# Mutations in a minibinder against a Chloroflexota NUDIX domain-containing protein

The binder covered a mixed surface on its target, a NUDIX domain-containing protein from Chloroflexota: strands bearing an exposed tryptophan, loops presenting a tyrosine among polar residues, and a glutamate-rich helix.

Target sequence: MEIELLVRAVIEDKGRFLITHTKGADNVYLPGGHVEPGEGMVNALARELEEELGVDVLVGEYLGAVEHEWEAAGERSQEINHLFVVTSPELLATHPPESREDYIEFTWISPSEFEEQNLQPVPLRQLLSDLRSNSRRLWWASTMESRNG

Starting binder sequence: QPTERDREVLARWREALEDAKENGGTPSELHDRLLEIMAELGFEHDPNLVRMGLDAAKRYKRAQQ

Co-folded model of the target and the binder:
């Protein structure tokens, strides 16, 4: 089993966050994707967003990481999601962005919609809700049973 | 603890991916085919399997470049 390395964009405007939905799924997640061998994380995130949305972005502050485990078809997957603030003048909450890829779509949702929309992984719901709470601690969360340790 | 159904969906996905590589299907067509296979085998509401399929379609797209 490989540990997958992903980068995710926290794109916020007027209290709403840009979320990705894949055709056929009953959940949503932050935009982004896999880091390729030999690729820096900032460049990977900019590349994914250009591919998916066709926009140039500024990859800004590193927010932290979320460790996640999931299973499909009896195969266990493990990933580390590195999260960055991302901005673009082309991404405004009053104009839902058009996807460049037919198998995904994008929407702006508020924190009150996170549970109903099934935002995954679950720890992101509180982390995003607290984004403006002026705590500048790096985020750390895990769905792999990490406790106070 | 993969079931026979688990192994079947993955085997059919591998076949669909190889077919796309040989015949030049688009990433979107591949993703649609993966979802169709899921539905035929009773997985149509498994979000983690949809995610696995998305990752396959994105890898296929990158390989075309």
């Amino acid at each position: 089993m490989e540990i997958e390395l992903l980068v995710r964009a926290v794109i916020e405007d007027k209290g709403r966050f840009l979320i990705t939905h894949t055709k056929g799924a009953d959940n949503v997640y932050l935009p982004g994707g896999h880091v390729e061998p030999g690729e820096g994380m900032v460049n990977a995130l900019a590349r994914e967003l250009e591919e998916e949305l066709g926009v140039d972005v500024l990859v800004g502050e590193y927010l932290g990481a979320v460790e996640h485990e999931w299973e499909a078809a009896g195969e266990r997957s493990q990933e580390i999601n590195h999260l960055f603030v991302v901005t673009s003048p082309e991404l405004l909450a009053t104009h839902p962005p058009e996807s460049r890829e037919d198998y995904i779509e994008f929407t702006w949702i508020s924190p009150s919609e996170f549970e109903e929309q099934n935002l995954q992984p679950v720890p992101l719901r509180q982390l995003l809700s607290d984004l403006r709470s002026n705590s500048r601690r790096l985020w750390w969360a895990s769905t792999m049973e990490s406790r106070n340790g | 603890q993969p079931t026979e159904r688990d192994r079947e969906v993955l085997a059919r996905w591998r076949e669909a991916l190889e077919d796309a590589k040989e015949n030049g299907g688009t990433p979107s067509e591949l993703h649609d085919r993966l979802l169709e296979i899921m539905a035929e085998l009773g997985f149509e509401h498994d979000p983690n399997l949809v995610r696995m399929g998305l990752d396959a379609a994105k890898r296929y797209k990158r390989a075309q470049q």

The 65-residue binder had three helices, the third supplying most of the interface. All structures and binding outcomes described here were computed, not measured. Each variant was compared with the parent sequence, meaning the best design at that point.

(1) With R62F, the binder was predicted to bind far less tightly. In helix 3, R62 had formed salt bridges with target E36, E48 and E51, despite the nearby target R47. Phenylalanine cannot pair with these acids, which may explain why the variant could not be placed reliably on the target.

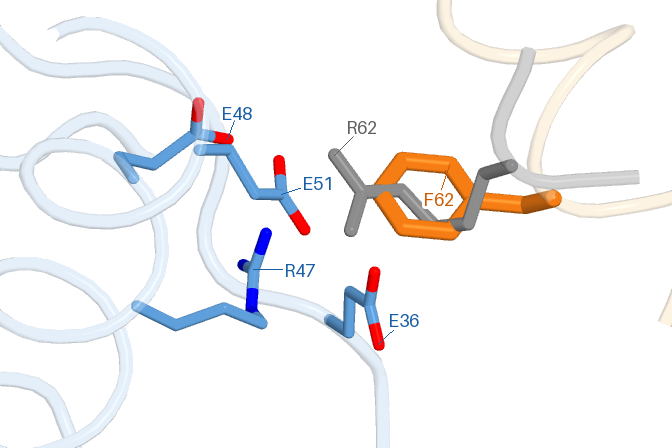
R62F beside target E36, R47, E48 and E51, with the old side chain gray, the new one orange and target residues blue. Each close-up shows one of several predicted models, with close polar atoms joined by dashes; the text follows the consensus of the predictions, so the two can differ.

(2) L10Y with R62S gave much weaker predicted binding than the parent sequence. L10, in helix 1, had rested against target A73 and E75, and no dependable binding mode emerged after the mutations. Loss of the arginine's salt bridges was again a plausible cause, although neither mutation was tested alone.

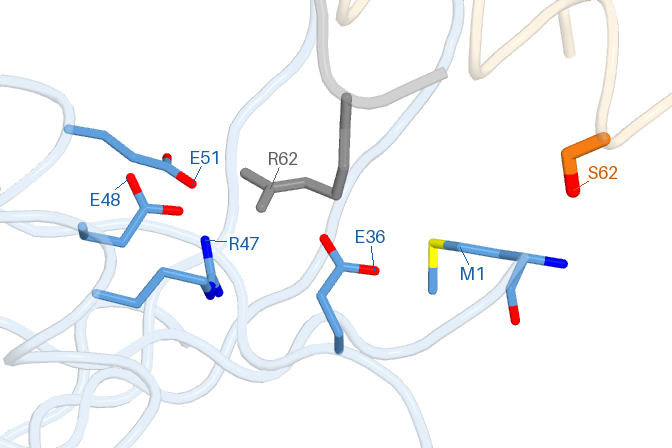
R62S, overlaid on the earlier design's pose, near target E36, R47, E48 and E51.

(3) Under A57V, modelled binding was better. Alanine in helix 3 had made no lasting contact, whereas valine reached target Y103, which binder K58 ceased to touch. The larger nonpolar side chain probably covered the aromatic ring more effectively. A57V was carried forward.

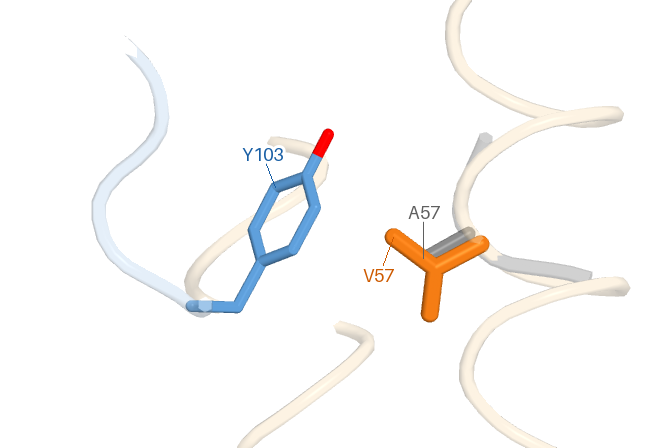
A57V beside target Y103.

(4) The H31W variant was expected to bind far less avidly than the parent sequence. In helix 2, tryptophan kept histidine's contact with target Y103 and added T22. Other contacts formed elsewhere, while binder L35 lost target G24. These shifts did not explain so large a decline; the indole may have been too bulky.

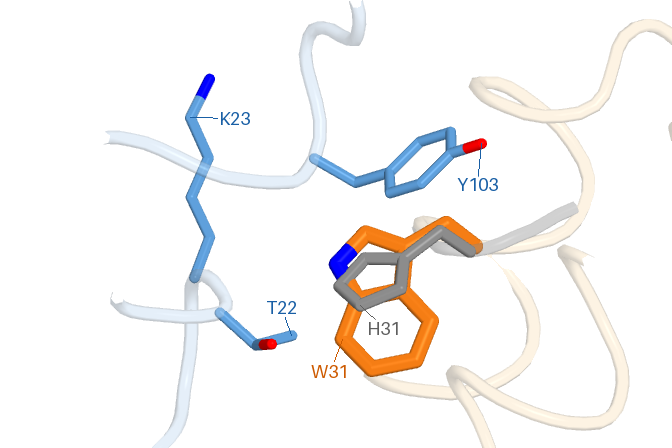
H31W with target T22, K23 and Y103.

(5) With the parent sequence as the baseline, M52V plus K58G lowered predicted affinity. Valine retained methionine's contact with target W70 but not A72. Glycine gave up lysine's salt bridges to target E48 and E52 and its hydrogen bond to the target G32 backbone. Either shortening could have mattered, and glycine may also have destabilized helix 3.

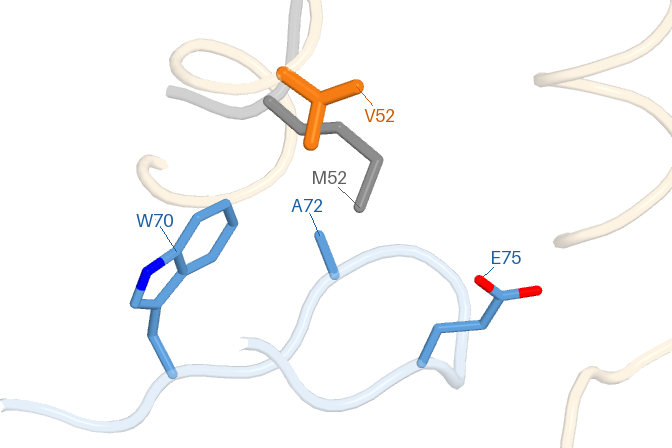
M52V with target W70, A72 and E75.

(6) The sequence containing L54I was predicted to bind much more loosely. Isoleucine, like leucine, met target T22 and Y103 from the middle of helix 3, so the contacts offered no explanation. Branching nearer the backbone may have suited this site poorly.

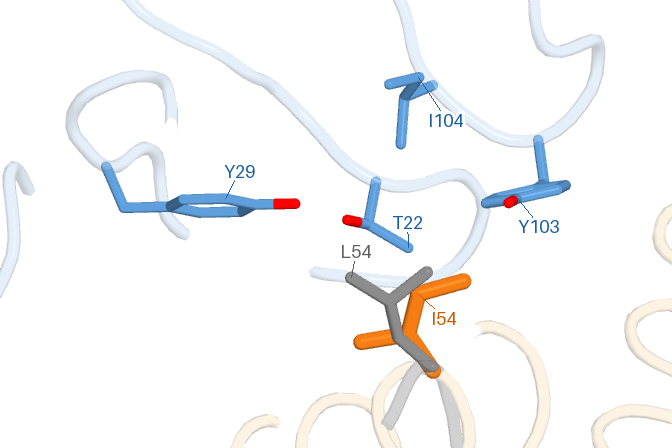
L54I among target T22, Y29, Y103 and I104.

(7) With L54M and K61I, computed binding was far less tight. The mutations replaced the leucine lying against target T22 and Y103 and removed the helix 3 lysine paired with target E101. The variant's placement was uncertain, and the effects of altered shape and lost charge could not be separated.

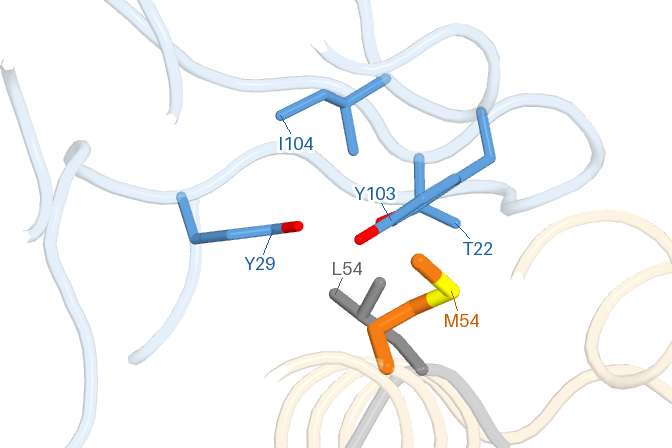
L54M among target T22, Y29, Y103 and I104.

(8) Against the parent sequence, N48I with L54D was predicted to be much weaker. Early in helix 3, N48 had touched target W70 and A72 and hydrogen-bonded to the E71 backbone. No reliable complex was obtained. Isoleucine's side chain cannot make that bond, and aspartate would probably be costly to bury against target T22 and Y103.

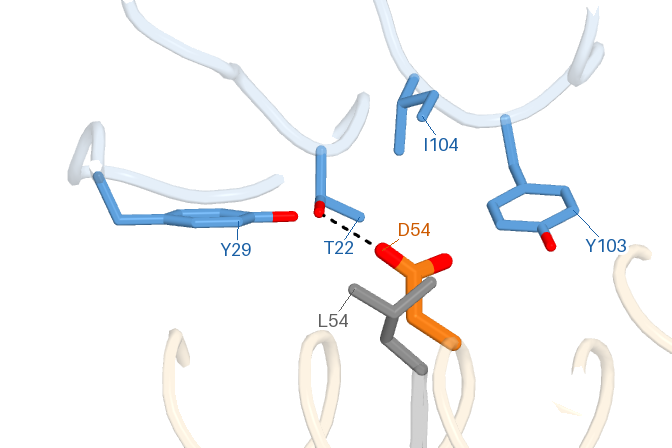
L54D among target T22, Y29, Y103 and I104.

(9) Under D6L and L54N, predicted binding was far worse. D6, in helix 1, had contacted target A73, and the variant found no well-defined position. A polar amide was probably a poor substitute for leucine against target T22 and Y103, although D6L may have contributed.

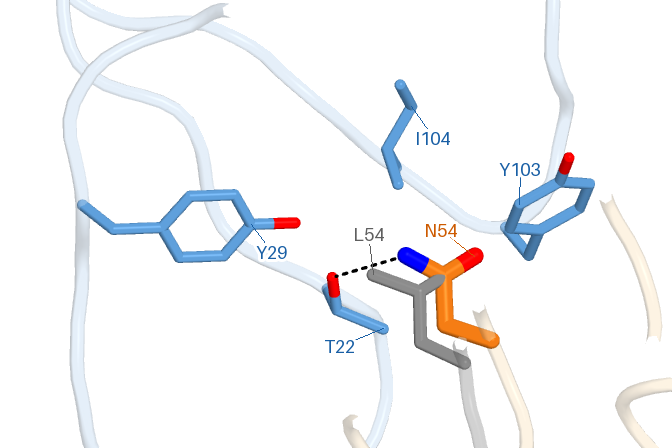
L54N among target T22, Y29, Y103 and I104.

(10) The variant with H31F and D55Y was expected to bind more avidly than the parent sequence. In helix 3, D55 had touched target H34 and lain near the like-charged E4. Tyrosine lay against target E4, L6, H34 and W70 and hydrogen-bonded to R8 and E79. F31 kept target Y103 and added T22 and K23. Relieved repulsion and broader aromatic packing may both have helped, and the two mutations were carried forward together.

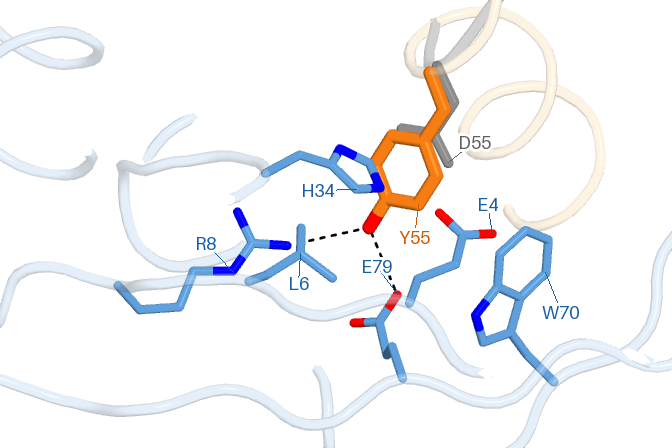
D55Y with target E4, L6, R8, H34, W70 and E79.

(11) Relative to the parent sequence, N48R plus R62V sharply lowered computed affinity. R48 still touched target W70 and E71 but lost A72 and the backbone hydrogen bond. V62 only grazed target E36, forfeiting the salt bridge to E51. New polar contacts, from binder H45 to target D26 and binder K61 to target E51, apparently did not compensate.

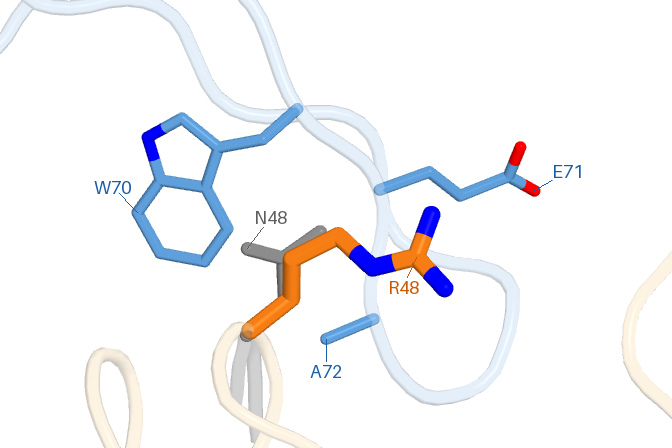
N48R beside target W70, E71 and A72.

(12) The sequence containing H45Y bound with essentially unchanged tightness in the prediction. Both side chains at this loop position only brushed target G24 and D26, suggesting a peripheral role. The mutation was not retained.

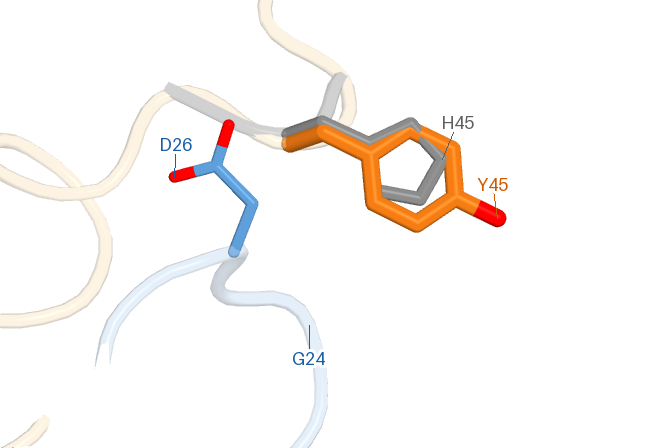
H45Y near target G24 and D26.

(13) With L54M and K61L, the binder was modelled as binding far less tightly. Methionine kept target T22 and Y103 and also reached Y29. L61 lost the salt bridge to target E101 and scarcely met Y103, while binder S28 lost its hydrogen bond to target D102. The missing charge was a plausible cause, but methionine's own effect remained unresolved.

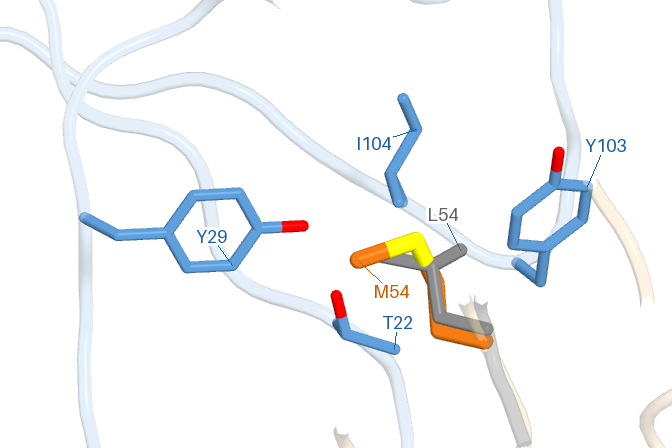
L54M with target T22, Y29, Y103 and I104.

(14) Compared with the parent sequence, L35F with N48Y gave much weaker computed binding. In helix 2, residue 35 shifted from target K23 to G24, and binder D32 lost its salt bridge to K23. Y48 kept target W70 and hydrogen-bonded to Q120 but gave up E71, including the backbone bond, and A72. Either ring may have been too large to preserve the original fit.

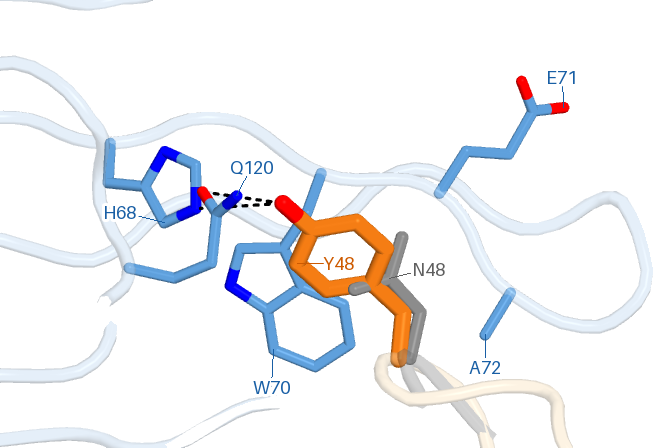
N48Y with target H68, W70, E71, A72 and Q120.

(15) Under K61Y, modelled binding was far worse. Lysine had paired with target E101, whereas tyrosine found no stable partner, and binder V57 lost contact with target Y103. This single mutation suggested that the charge pair mattered and perhaps supported neighboring packing.

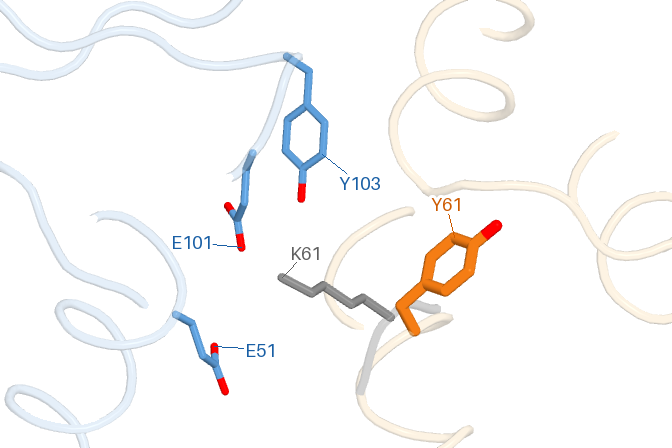
K61Y near target E51, E101 and Y103.

(16) The P47N variant was predicted to bind more avidly than the parent sequence. At the start of helix 3, proline had only skimmed target D26 and N27. Asparagine settled against target A25, D26 and N27 and hydrogen-bonded to the D26 backbone, while binder V50 regained target G24. The new bond probably helped secure this target loop. P47N was carried forward.

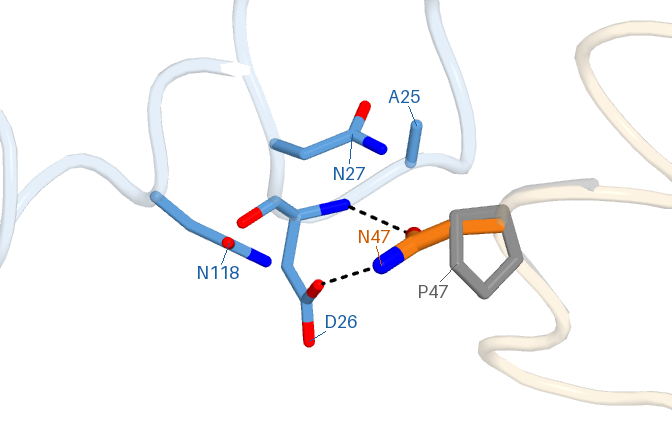
P47N with target A25, D26, N27 and N118.

(17) Taking the parent sequence as the baseline, K61F lowered predicted affinity. Phenylalanine made no persistent contact to replace the salt bridge with target E101. Binder V57 again lost target Y103, and binder R51 lost its pairing with target E79. As with tyrosine, a neutral ring seemed unable to stand in for lysine.

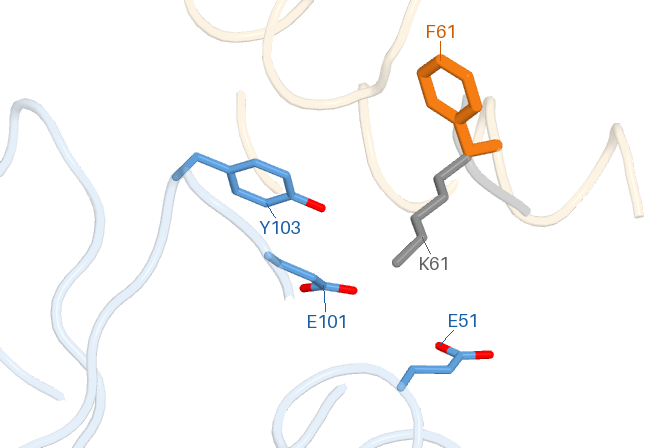
K61F near target E51, E101 and Y103.

(18) The sequence containing D32E was computed to bind about as tightly as before. Both acids formed a salt bridge from helix 2 to target K23, suggesting that the extra length was tolerated, although binder S28 no longer packed against target D102. The parent sequence was kept.

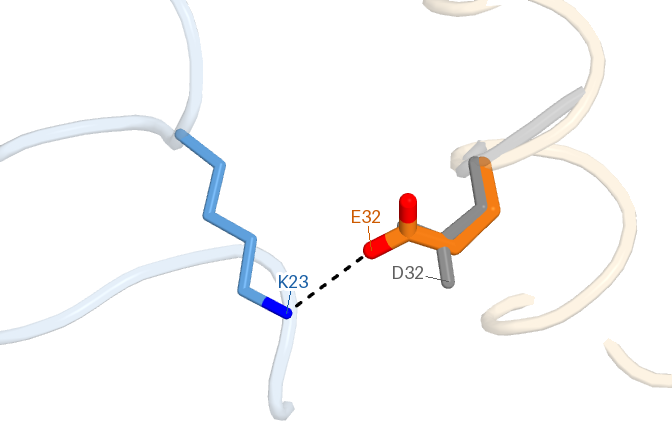
D32E beside target K23.

The best design overall combined H31F, P47N, D55Y and A57V. It was predicted to bind far better than the starting design, and its interface was modelled with confidence.

Final binder sequence: QPTERDREVLARWREALEDAKENGGTPSELFDRLLEIMAELGFEHDNNLVRMGLYAVKRYKRAQQ

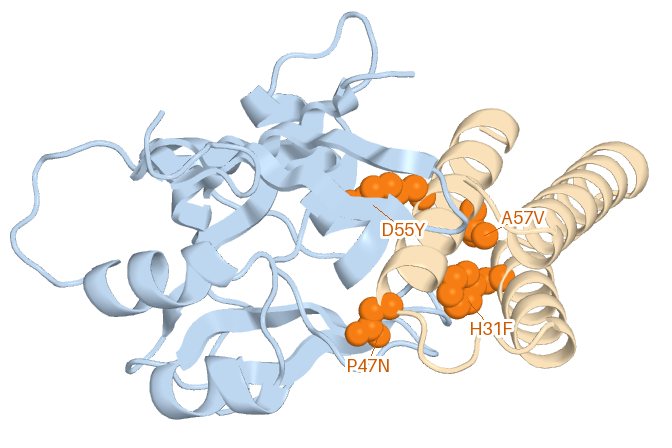
The final complex, with the target pale blue, the binder pale orange and side chains that differ from the start shown as orange spheres.

The predictions favored a closely fitted nonpolar group around target T22 and Y103, comprising binder L54, V57 and F31. They also favored a tyrosine at binder position 55, able to pack on the target strands and hydrogen-bond to R8 and E79, although Y55 and F31 were only tested together. Asparagines at binder positions 47 and 48 suited the backbone of target D26 and E71, and positive side chains at 58, 61 and 62 complemented the target's glutamates.

The predictions disfavored tryptophan at binder position 31, even the conservative isoleucine at 54, and neutral replacements for K61 or R62. Other substitutions at 54, larger residues at 35 or 48, and smaller ones at 52 or 58 also fared poorly, but were examined only in pairs. Tyrosine at 45 and glutamate at 32 were tolerated without predicted benefit.